# Substitutions in a nanobody against a DUF2750 domain-containing protein

The target was a DUF2750 domain-containing protein from Microbacteriaceae.

Target sequence: MKSLKIDLEVEDPNEPPAIDVHYEWTQFALWMSGKYGYGNLDGHEIGLSAELVQDLCEWGDRADAVFPADDPASFELSDGFLQEGYELAQRVRAELPAEWVVTAWNPVLGSNVELSLES

Starting nanobody (numbered sequentially, without an antibody scheme): QVQLVETGGGLVQPGGSLRLSCTASGFTFSFYGMHWVRQAPGKGLEWLSSIGYDGGTTSYADSVKGRFTISRDNAKNTLYLQMNSLQPDDTAVYFCARLMIYGSRAYLDYWGQGTQVTVSS

Backbone model:
């Protein structure tokens, strides 16, 4: 069972709050930084809907289930999985106030991008 | 800056035991899964064991399963590898490492200098 990890010691209190939607083995999908603290979150802590929190956790759990922990260098996420993550990040962007910066990997562009509210 | 420092290697006889330690600094150790790898003379890297951020999930390569135990103490920022029933084929430099996923693939983004383990009579 995953545990929340939040460090409330803020490096720059004027930095906007940010969420990066990002898969890592055994971790929640949301990585917070900026003025509200630094942490790895399931999303309840920042007010995301329960349905979105569940979908984010299930997304990460699917990759965890096939992660080759005894040969991690062989691991490659599919374009389909990454596209699902990008779509989840669009939902995160839509649910968070405008002050938040939301980023995710865009598999079409092959880079991490900031998501806009124009959905 | 990020440092990973392995200690506890040495010379042991076949059947012996060693406990390796890896002390982490420069990042929040308790946020990350950690890994042990080794490199035997003239060979490539071999992935040995992985442990999740809180110690709740572990995995082992078949070559060490049942003989090696990975553990961590997040309060001390330390990763451990207990190695039992050592054989000459376990002779290698042992590294602890952090893995990160960028885009579609996993990378060892930090690893230590390694500690030598030599198993011989």
């Amino acid at each position: 069972m995953k545990s929340l990890k939040i460090d409330l010691e803020v490096e720059d209190p004027n930095e906007p709050p940010a969420i990066d939607v990002h898969y890592e083995w055994t971790q929640f999908a949301l990585w917070m930084s900026g003025k509200y603290g630094y942490g790895n979150l399931d999303g309840h802590e920042i007010g995301l809907s329960a349905e979105l929190v569940q979908d984010l956790c299930e997304w990460g759990d699917r990759a965890d289930a096939v992660f080759p922990a005894d040969d991690p260098a062989s691991f490659e996420l599919s374009d389909g999985f990454l596209q699902e993550g990008y779509e989840l990040a669009q939902r995160v962007r839509a649910e968070l106030p405008a002050e938040w910066v939301v980023t995710a990997w865009n598999p079409v562009l092959g880079s991490n991008v900031e998501l806009s509210l124009e959905s | 800056q990020v440092q990973l420092v392995e200690t506890g290697g040495g010379l042991v006889q076949p059947g012996g035991s060693l406990r390796l330690s890896c002390t982490a600094s420069g990042f929040t150790f308790s946020f990350y899964g950690m890994h042990w790898v080794r490199q035997a003379p003239g060979k490539g890297l071999e992935w040995l064991s992985s442990i999740g951020y809180d110690g709740g999930t572990t995995s082992y390569a078949d070559s060490v399963k049942g003989r090696f135990t990975i553990s961590r103490d997040n309060a001390k920022n330390t990763l451990y590898l207990q190695m039992n029933s050592l054989q000459p084929d376990d002779t290698a430099v042992y590294f602890c490492a952090r893995l990160m996923i960028y885009g579609s693939r996993a990378y060892l983004d930090y690893w230590g200098q390694g500690t030598q383990v030599t198993v011989s009579s």

All structures and changes in binding described here were computed by a model, not measured.

## The CDR loops and their flanks

The first mutant, Gly33→Leu + Arg105→Asn, ranked far worse than the starting nanobody. Gly33 in CDR1 had only grazed the target's Gln27, while Arg105 in CDR3 had rested against the target's Glu76. The model could not place the mutant reliably, so its contacts were unknown. Crowding by leucine and the loss of a positive charge beside the glutamate were both possible causes.

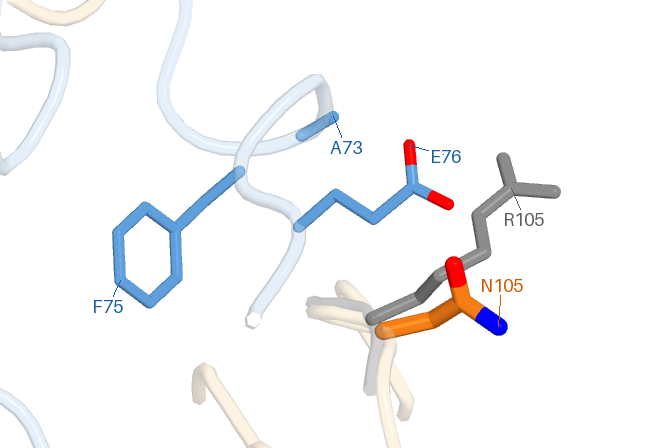
Arg105→Asn near the target's Ala73, Phe75 and Glu76, with the old side chain gray, the new one orange and target residues blue. These views use one predicted model apiece and draw its polar contacts as dashes; some don't hold up in repeat predictions, and the text doesn't count them.

Phe31→Tyr + Gly52→Leu + Thr57→Leu was predicted to be very harmful. Phe31 had packed against the target's Lys5, Tyr38 and Gly39, and both CDR2 residues had lain by the target's Trp25. No dependable complex emerged. Two leucines may have overfilled the space around that tryptophan, although the added hydroxyl at position 31 could also have mattered.

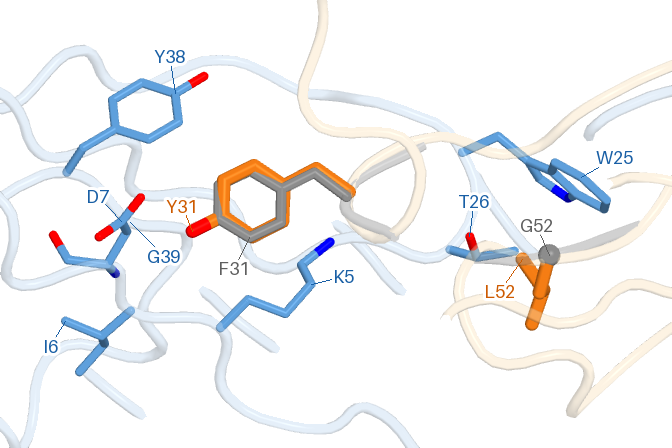
Phe31→Tyr + Gly52→Leu laid onto the earlier design's pose, near the target's Lys5, Trp25, Thr26 and Tyr38.

Gly52→Asn + Ser104→Gly ranked better and replaced the starting nanobody as the working design. Where Gly52 had scarcely reached the target's Trp25 and Thr26, asparagine packed against both and hydrogen-bonded to Thr26. Gly104 gave up serine's packing on the target's Leu77 but kept the hydrogen bond between their backbones. Elsewhere, the binder's Met100 lost contact with the target's Glu24. The gain could have come from the new polar contact, a more pliable CDR3, or both.

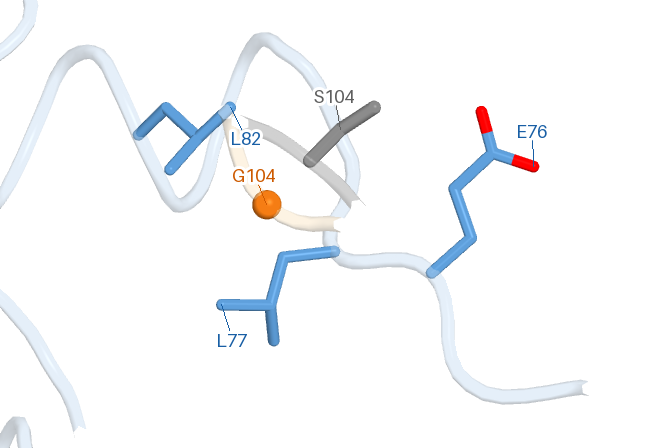
Ser104→Gly beside the target's Glu76, Leu77 and Leu82.

His35→Tyr made the nanobody more likely to bind, by the model, and was carried forward. Histidine had packed on the target's Pro72. The longer tyrosine kept that contact, reached the target's Ala69 and hydrogen-bonded to its backbone. The binder's Leu99 and Ile101 also gained packing on the target's Trp25, and the binder's Ala106 on Pro72, while its Tyr32 and Ser59 lost contacts. Tyrosine probably suited the site by offering both a ring for the proline and a hydroxyl for the backbone beyond.

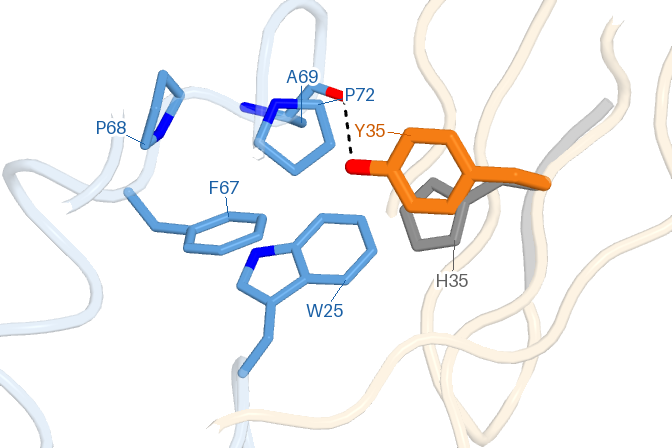
His35→Tyr among the target's Trp25, Phe67, Ala69 and Pro72.

## CDR1 and CDR3

Ser30→Arg + Leu99→Phe + Ile101→Asn ranked far worse than the working design. Arg30 merely skimmed the target from Lys5 to Asp7, and Phe99 met the same target residues as leucine had, Trp25 and Phe67. Asn101 kept its packing on the target's Tyr23 and a backbone hydrogen bond to Glu24, but lost isoleucine's packing on Glu24, Trp25, Phe67 and Phe75. A polar amide seemed a poor match for this aromatic patch, though its effect was not isolated.

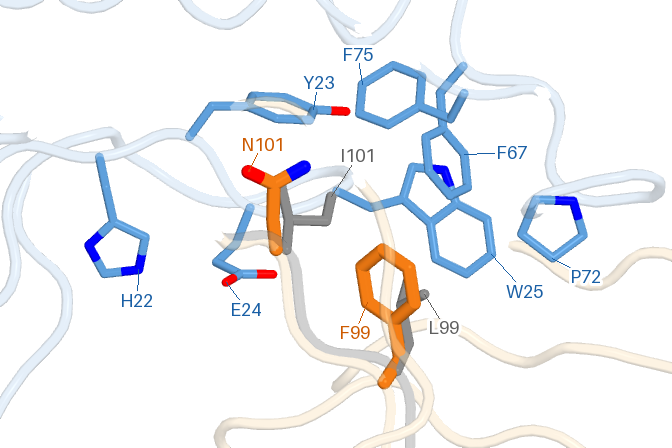
Leu99→Phe + Ile101→Asn with the target's Tyr23, Trp25, Phe67 and Phe75.

Tyr32→Phe was predicted to be harmless, ranking about the same, and was not adopted. Either ring only brushed the target's Gln27, and the one loss nearby was between the binder's Phe31 and the target's Gly39. Tyr32's original hydrogen bond to the target's Tyr38 had already disappeared, so the hydroxyl apparently had little left to do.

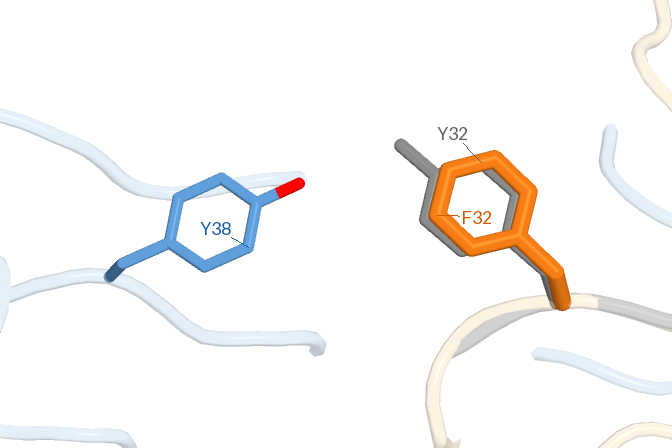
Tyr32→Phe near the target's Tyr38.

With Gly104→Met, the model judged binding less likely. Methionine retained the backbone hydrogen bond with the target's Leu77 and added packing on its Glu76, Leu77 and Leu82. However, the binder's Ile101 and Phe31 parted from the target's Trp25 and Tyr38, respectively. The local gains may have come at the expense of the wider fit.

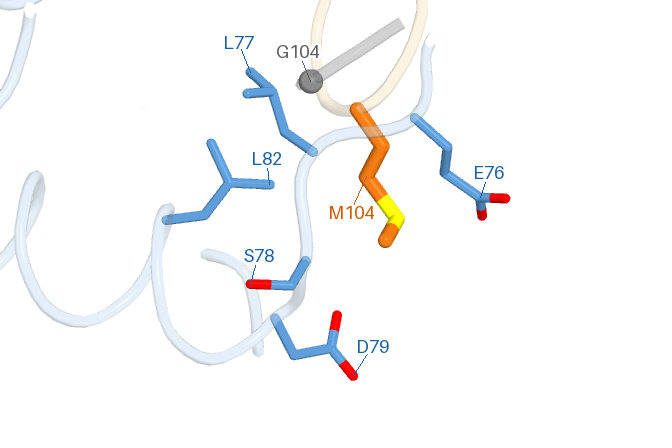
Gly104→Met beside the target's Glu76, Leu77 and Leu82.

Ser30→Tyr + Phe31→Asn + Ala106→Gly was predicted to be helpful, and all three substitutions entered the working design. Tyr30 packed on the target's Lys5, which serine had hardly reached, and hydrogen-bonded to it through its own backbone. Asn31 exchanged phenylalanine's packing on the target's Lys5, Tyr38 and Gly39 for a hydrogen bond to Lys5, while keeping contacts with the target's Gln27 and Trp31.

In CDR3, Gly106 traded alanine's packing on the target's Pro72 and Phe75 for a backbone-to-backbone hydrogen bond with Phe75, and the binder's Leu99 and Leu108 settled against Pro72. The new hydrogen bonds plausibly contributed, but no single substitution could be credited.

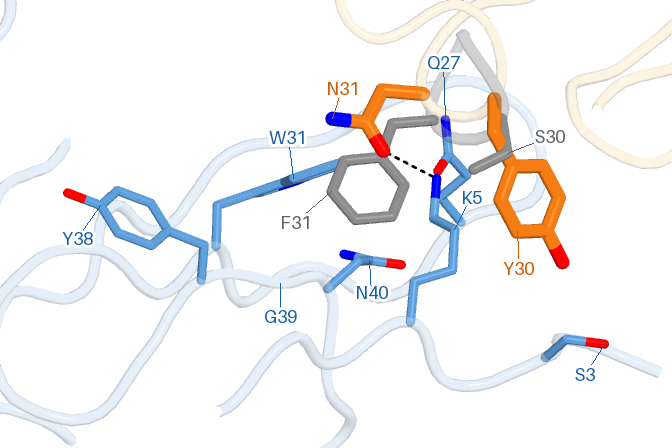
Ser30→Tyr + Phe31→Asn around the target's Lys5, Gln27, Trp31 and Tyr38.

## The faces toward target Lys5 and Ala69

Ser50→Phe + Tyr53→Asn left the nanobody much less likely to bind, by the model. Phe50 packed on the target's Trp25, as serine had. Asn53 formed hydrogen bonds with the target's Gln27 but lost tyrosine's packing on Ser3 and Lys5 and its bond to the Ser3 backbone. The binder's Tyr30 and Asn31 also lost their hydrogen bonds to Lys5. A loosened hold on the target's N-terminal segment, or excess bulk at position 50, might have been responsible.

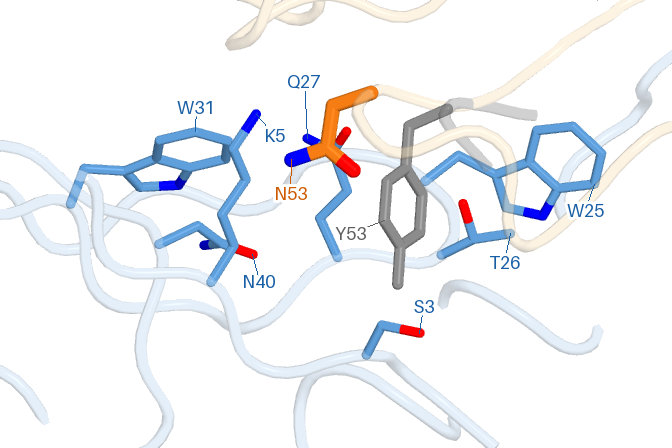
Tyr53→Asn near the target's Ser3, Lys5 and Gln27.

The mutant Asn31→Val + Tyr35→Met ranked far worse. Valine stayed against the target's Trp31 and methionine against its Pro72, but the side-chain hydrogen bonds to the target's Lys5 and Ala69 were gone. The binder's Trp47 and Ser50 bonded to the Ala69 backbone instead, apparently without making up the loss. Nonpolar contact alone seemed insufficient at one or both positions.

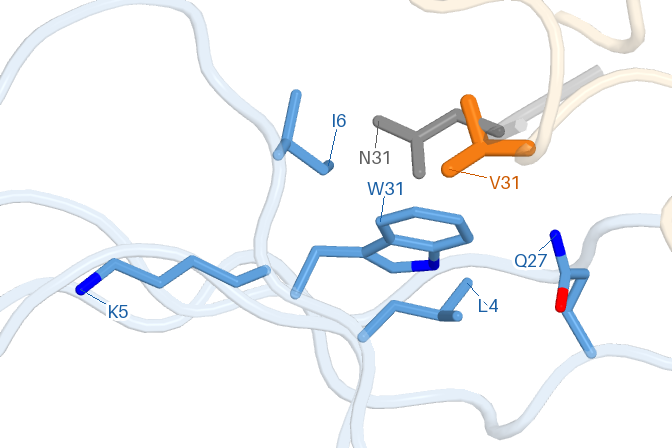
Asn31→Val with the target's Lys5, Gln27 and Trp31.

Tyr30→Gly + Tyr35→His + Leu99→Asp was predicted to be severely harmful. The tyrosines had engaged the target's Lys5 and Ala69, and Leu99 had nestled against its Trp25, Phe67 and Pro72. The mutant's position on the target was too uncertain to interpret. Burying a carboxylate among those nonpolar rings would probably have been costly, in addition to the loss of both tyrosines.

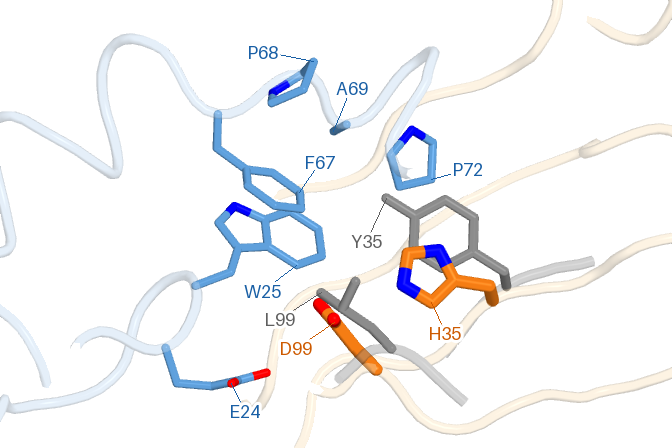
Tyr35→His + Leu99→Asp near the target's Trp25, Phe67, Ala69 and Pro72.

Asn31→Trp, made alone, ranked worse. The new indole packed on the target's Lys5 and Trp31, and the backbone hydrogen bond to the target's Gln27 survived, but asparagine's bond to Lys5 did not. This suggested that a small hydrogen-bond acceptor served the lysine better than a broad ring did.

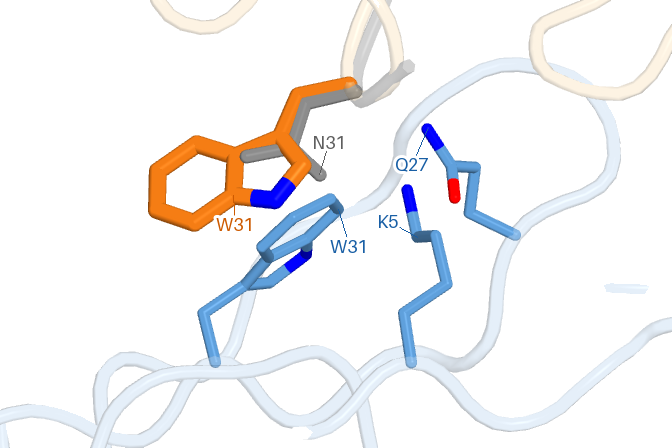
The binder's Asn31→Trp beside the target's Lys5, Gln27 and Trp31.

## CDR3, the aromatic patch and the target's Phe75–Leu77 segment

By the model, Ile101→Phe made binding less likely. Phenylalanine packed on the same target residues as isoleucine (Tyr23, Glu24, Trp25, Phe67 and Phe75) and added a backbone hydrogen bond to Glu24. The contacts therefore did not explain the result, although a compact, branched side chain may have fitted among the rings more comfortably.

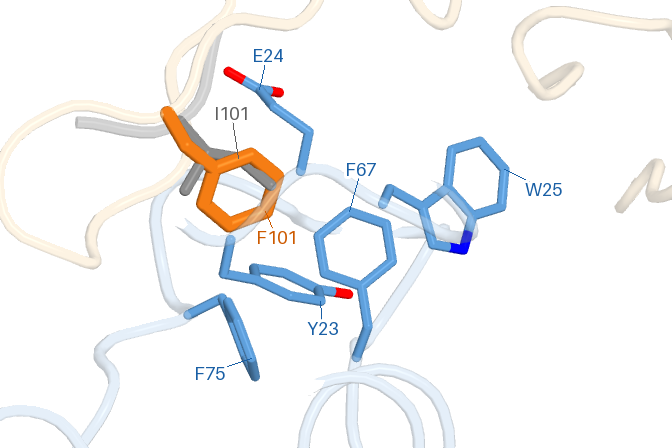
Ile101→Phe among the target's Tyr23, Glu24, Trp25, Phe67 and Phe75.

Gly104→Asn ranked far worse. Asparagine kept the backbone hydrogen bond with the target's Leu77 and packed against that residue, but the binder's neighboring Arg105 came away from the target's Glu76. As with methionine, a side chain here seemed to disturb other contacts, perhaps because the loop favored a shape most accessible to glycine.

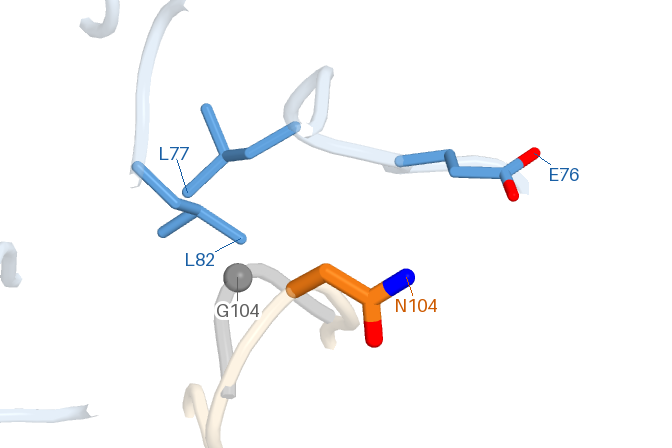
Gly104→Asn next to the target's Glu76, Leu77 and Leu82.

The combination Ser50→Phe + Ile101→Phe + Tyr102→Ile was predicted to be very harmful. Ser50 had touched the target's Trp25, Ile101 its aromatic patch and Tyr102 its Trp105. The model found no trustworthy arrangement for the mutant. Since Phe101 alone had cost less, one or both of the other substitutions probably added to the damage.

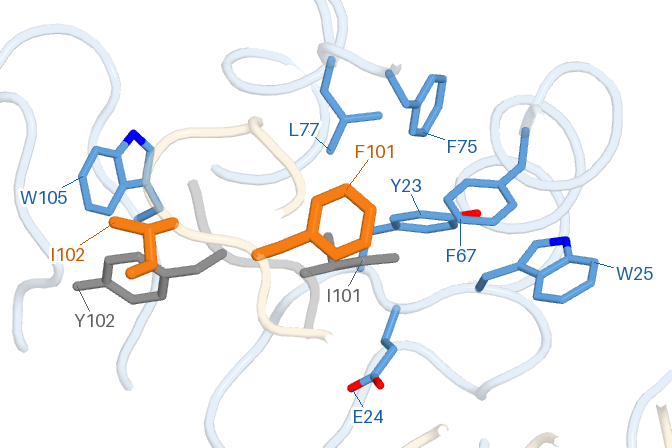
Ile101→Phe + Tyr102→Ile near the target's Tyr23, Trp25, Phe75 and Trp105.

After Gly104→Tyr + Leu108→Phe, the model found binding much less likely. Tyr104 packed on the target's Glu76 and preserved the backbone bond with its Leu77, while Phe108 took over leucine's contact with its Pro72. Farther off, the binder's Tyr35 lost both its hydrogen bond and its packing with the target's Ala69, and the binder's Leu99 left the target's Trp25. Either larger ring could have nudged the central contacts out of place.

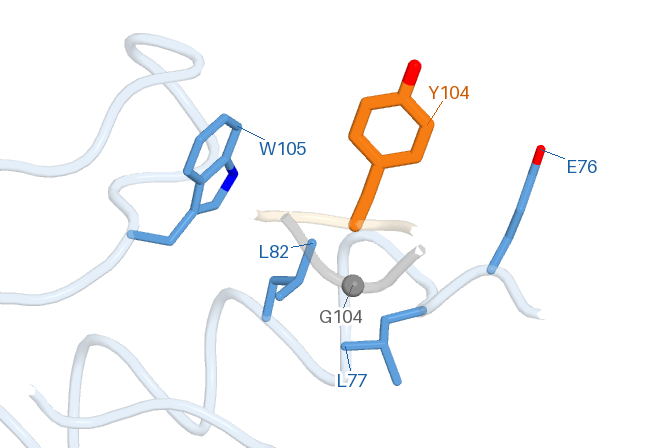
Gly104→Tyr with the target's Glu76, Leu77, Leu82 and Trp105.

Gly104→Leu ranked far worse than the working design. Leucine maintained the backbone bond with the target's Leu77 and reached its Leu82, so the contacts offered no explanation. Together with the methionine and asparagine mutants, the result pointed to a preference for glycine's small size or backbone freedom, whatever the polarity of the replacement.

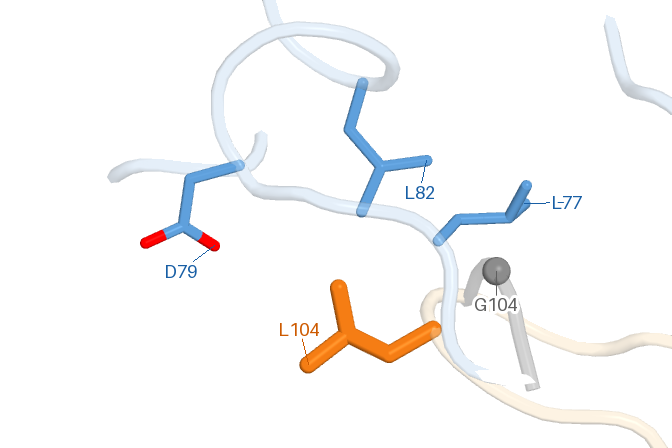
Gly104→Leu near the target's Leu77, Asp79 and Leu82.

Ser50→Val + Gly106→Val was predicted to be harmful. Val50 remained against the target's Trp25. Val106 packed on the target's Phe67, Pro72 and Phe75 but forfeited glycine's backbone bond with Phe75. Although the binder's Trp47, Thr57 and Ser59 gained contacts, its Tyr35 and Leu99 were separated from the target's Ala69 and Trp25. The added packing appeared to be a poor exchange for the lost hydrogen bonds.

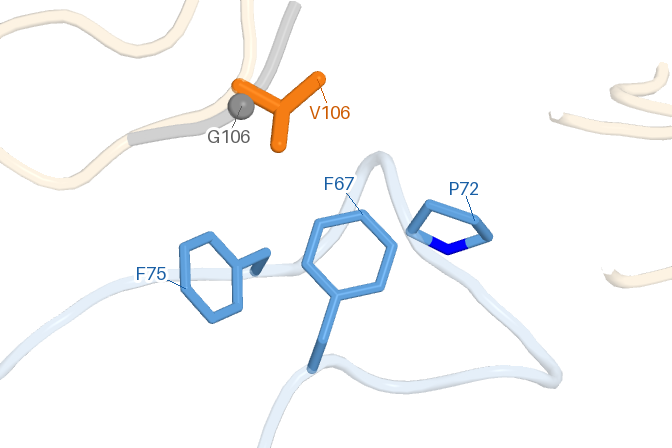
Gly106→Val beside the target's Phe67, Pro72 and Phe75.

Tyr35→His + Ile101→Phe ranked far worse, and the nanobody shifted on the target. His35 touched the target's Trp25 and Pro72 but no longer reached Ala69. Phe101 lost Trp25 while gaining the target's Leu77 and a backbone bond to Glu24, and the binder's Leu99 and Leu108 also shed contacts. The penalty exceeded that of Phe101 alone, consistent with Tyr35 helping to hold the nanobody in position.

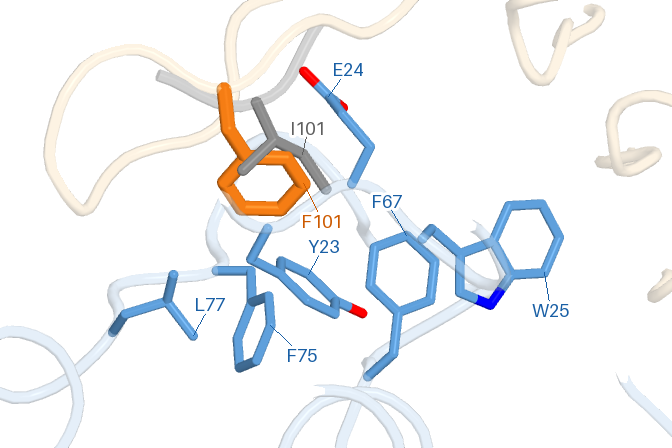
Ile101→Phe with the target's Tyr23, Trp25, Phe67, Phe75 and Leu77.

## The whole interface

The best design carried Ser30→Tyr + Phe31→Asn + His35→Tyr + Gly52→Asn + Ser104→Gly + Ala106→Gly. It ranked far better than the starting nanobody, and its interface was predicted with confidence.

Final sequence: QVQLVETGGGLVQPGGSLRLSCTASGFTFYNYGMYWVRQAPGKGLEWLSSINYDGGTTSYADSVKGRFTISRDNAKNTLYLQMNSLQPDDTAVYFCARLMIYGGRGYLDYWGQGTQVTVSS

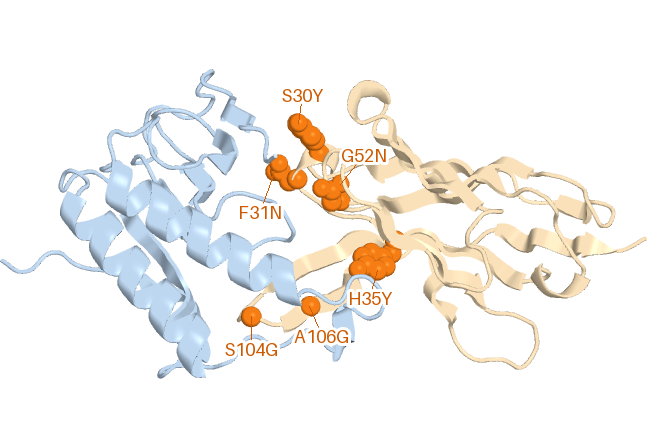
The final complex, with the target pale blue, the binder pale orange and side chains that differ from the start as orange spheres.

The predictions favored a binder with aliphatic side chains against the target's rings: Leu99 on Trp25, Phe67 and Pro72, Ile101 on Tyr23, Trp25, Phe67 and Phe75, and Leu108 on Pro72. Around this center they favored side chains that both packed and hydrogen-bonded. The best-supported examples were the binder's Tyr35, reaching the target's Ala69 backbone, and Asn31, meeting the target's Lys5. The binder's Tyr30, Asn52 and Tyr53 engaged the target's Lys5, Thr26 and Ser3, respectively, although these positions were changed only in combinations.

Along the target's Phe75–Leu77 segment, the model preferred backbone pairing through glycines at binder positions 104 and, less certainly, 106. Between them, Arg105 formed a salt bridge with the target's Glu76.

The predictions argued against adding a side chain at binder position 104, putting a large ring at 31 or 101, or giving up Tyr35. Combined mutants also cast doubt on polar residues at 99 and 101 and on bulk at 50. Extra contact did not by itself improve predicted binding, and it often came with the loss of a contact elsewhere.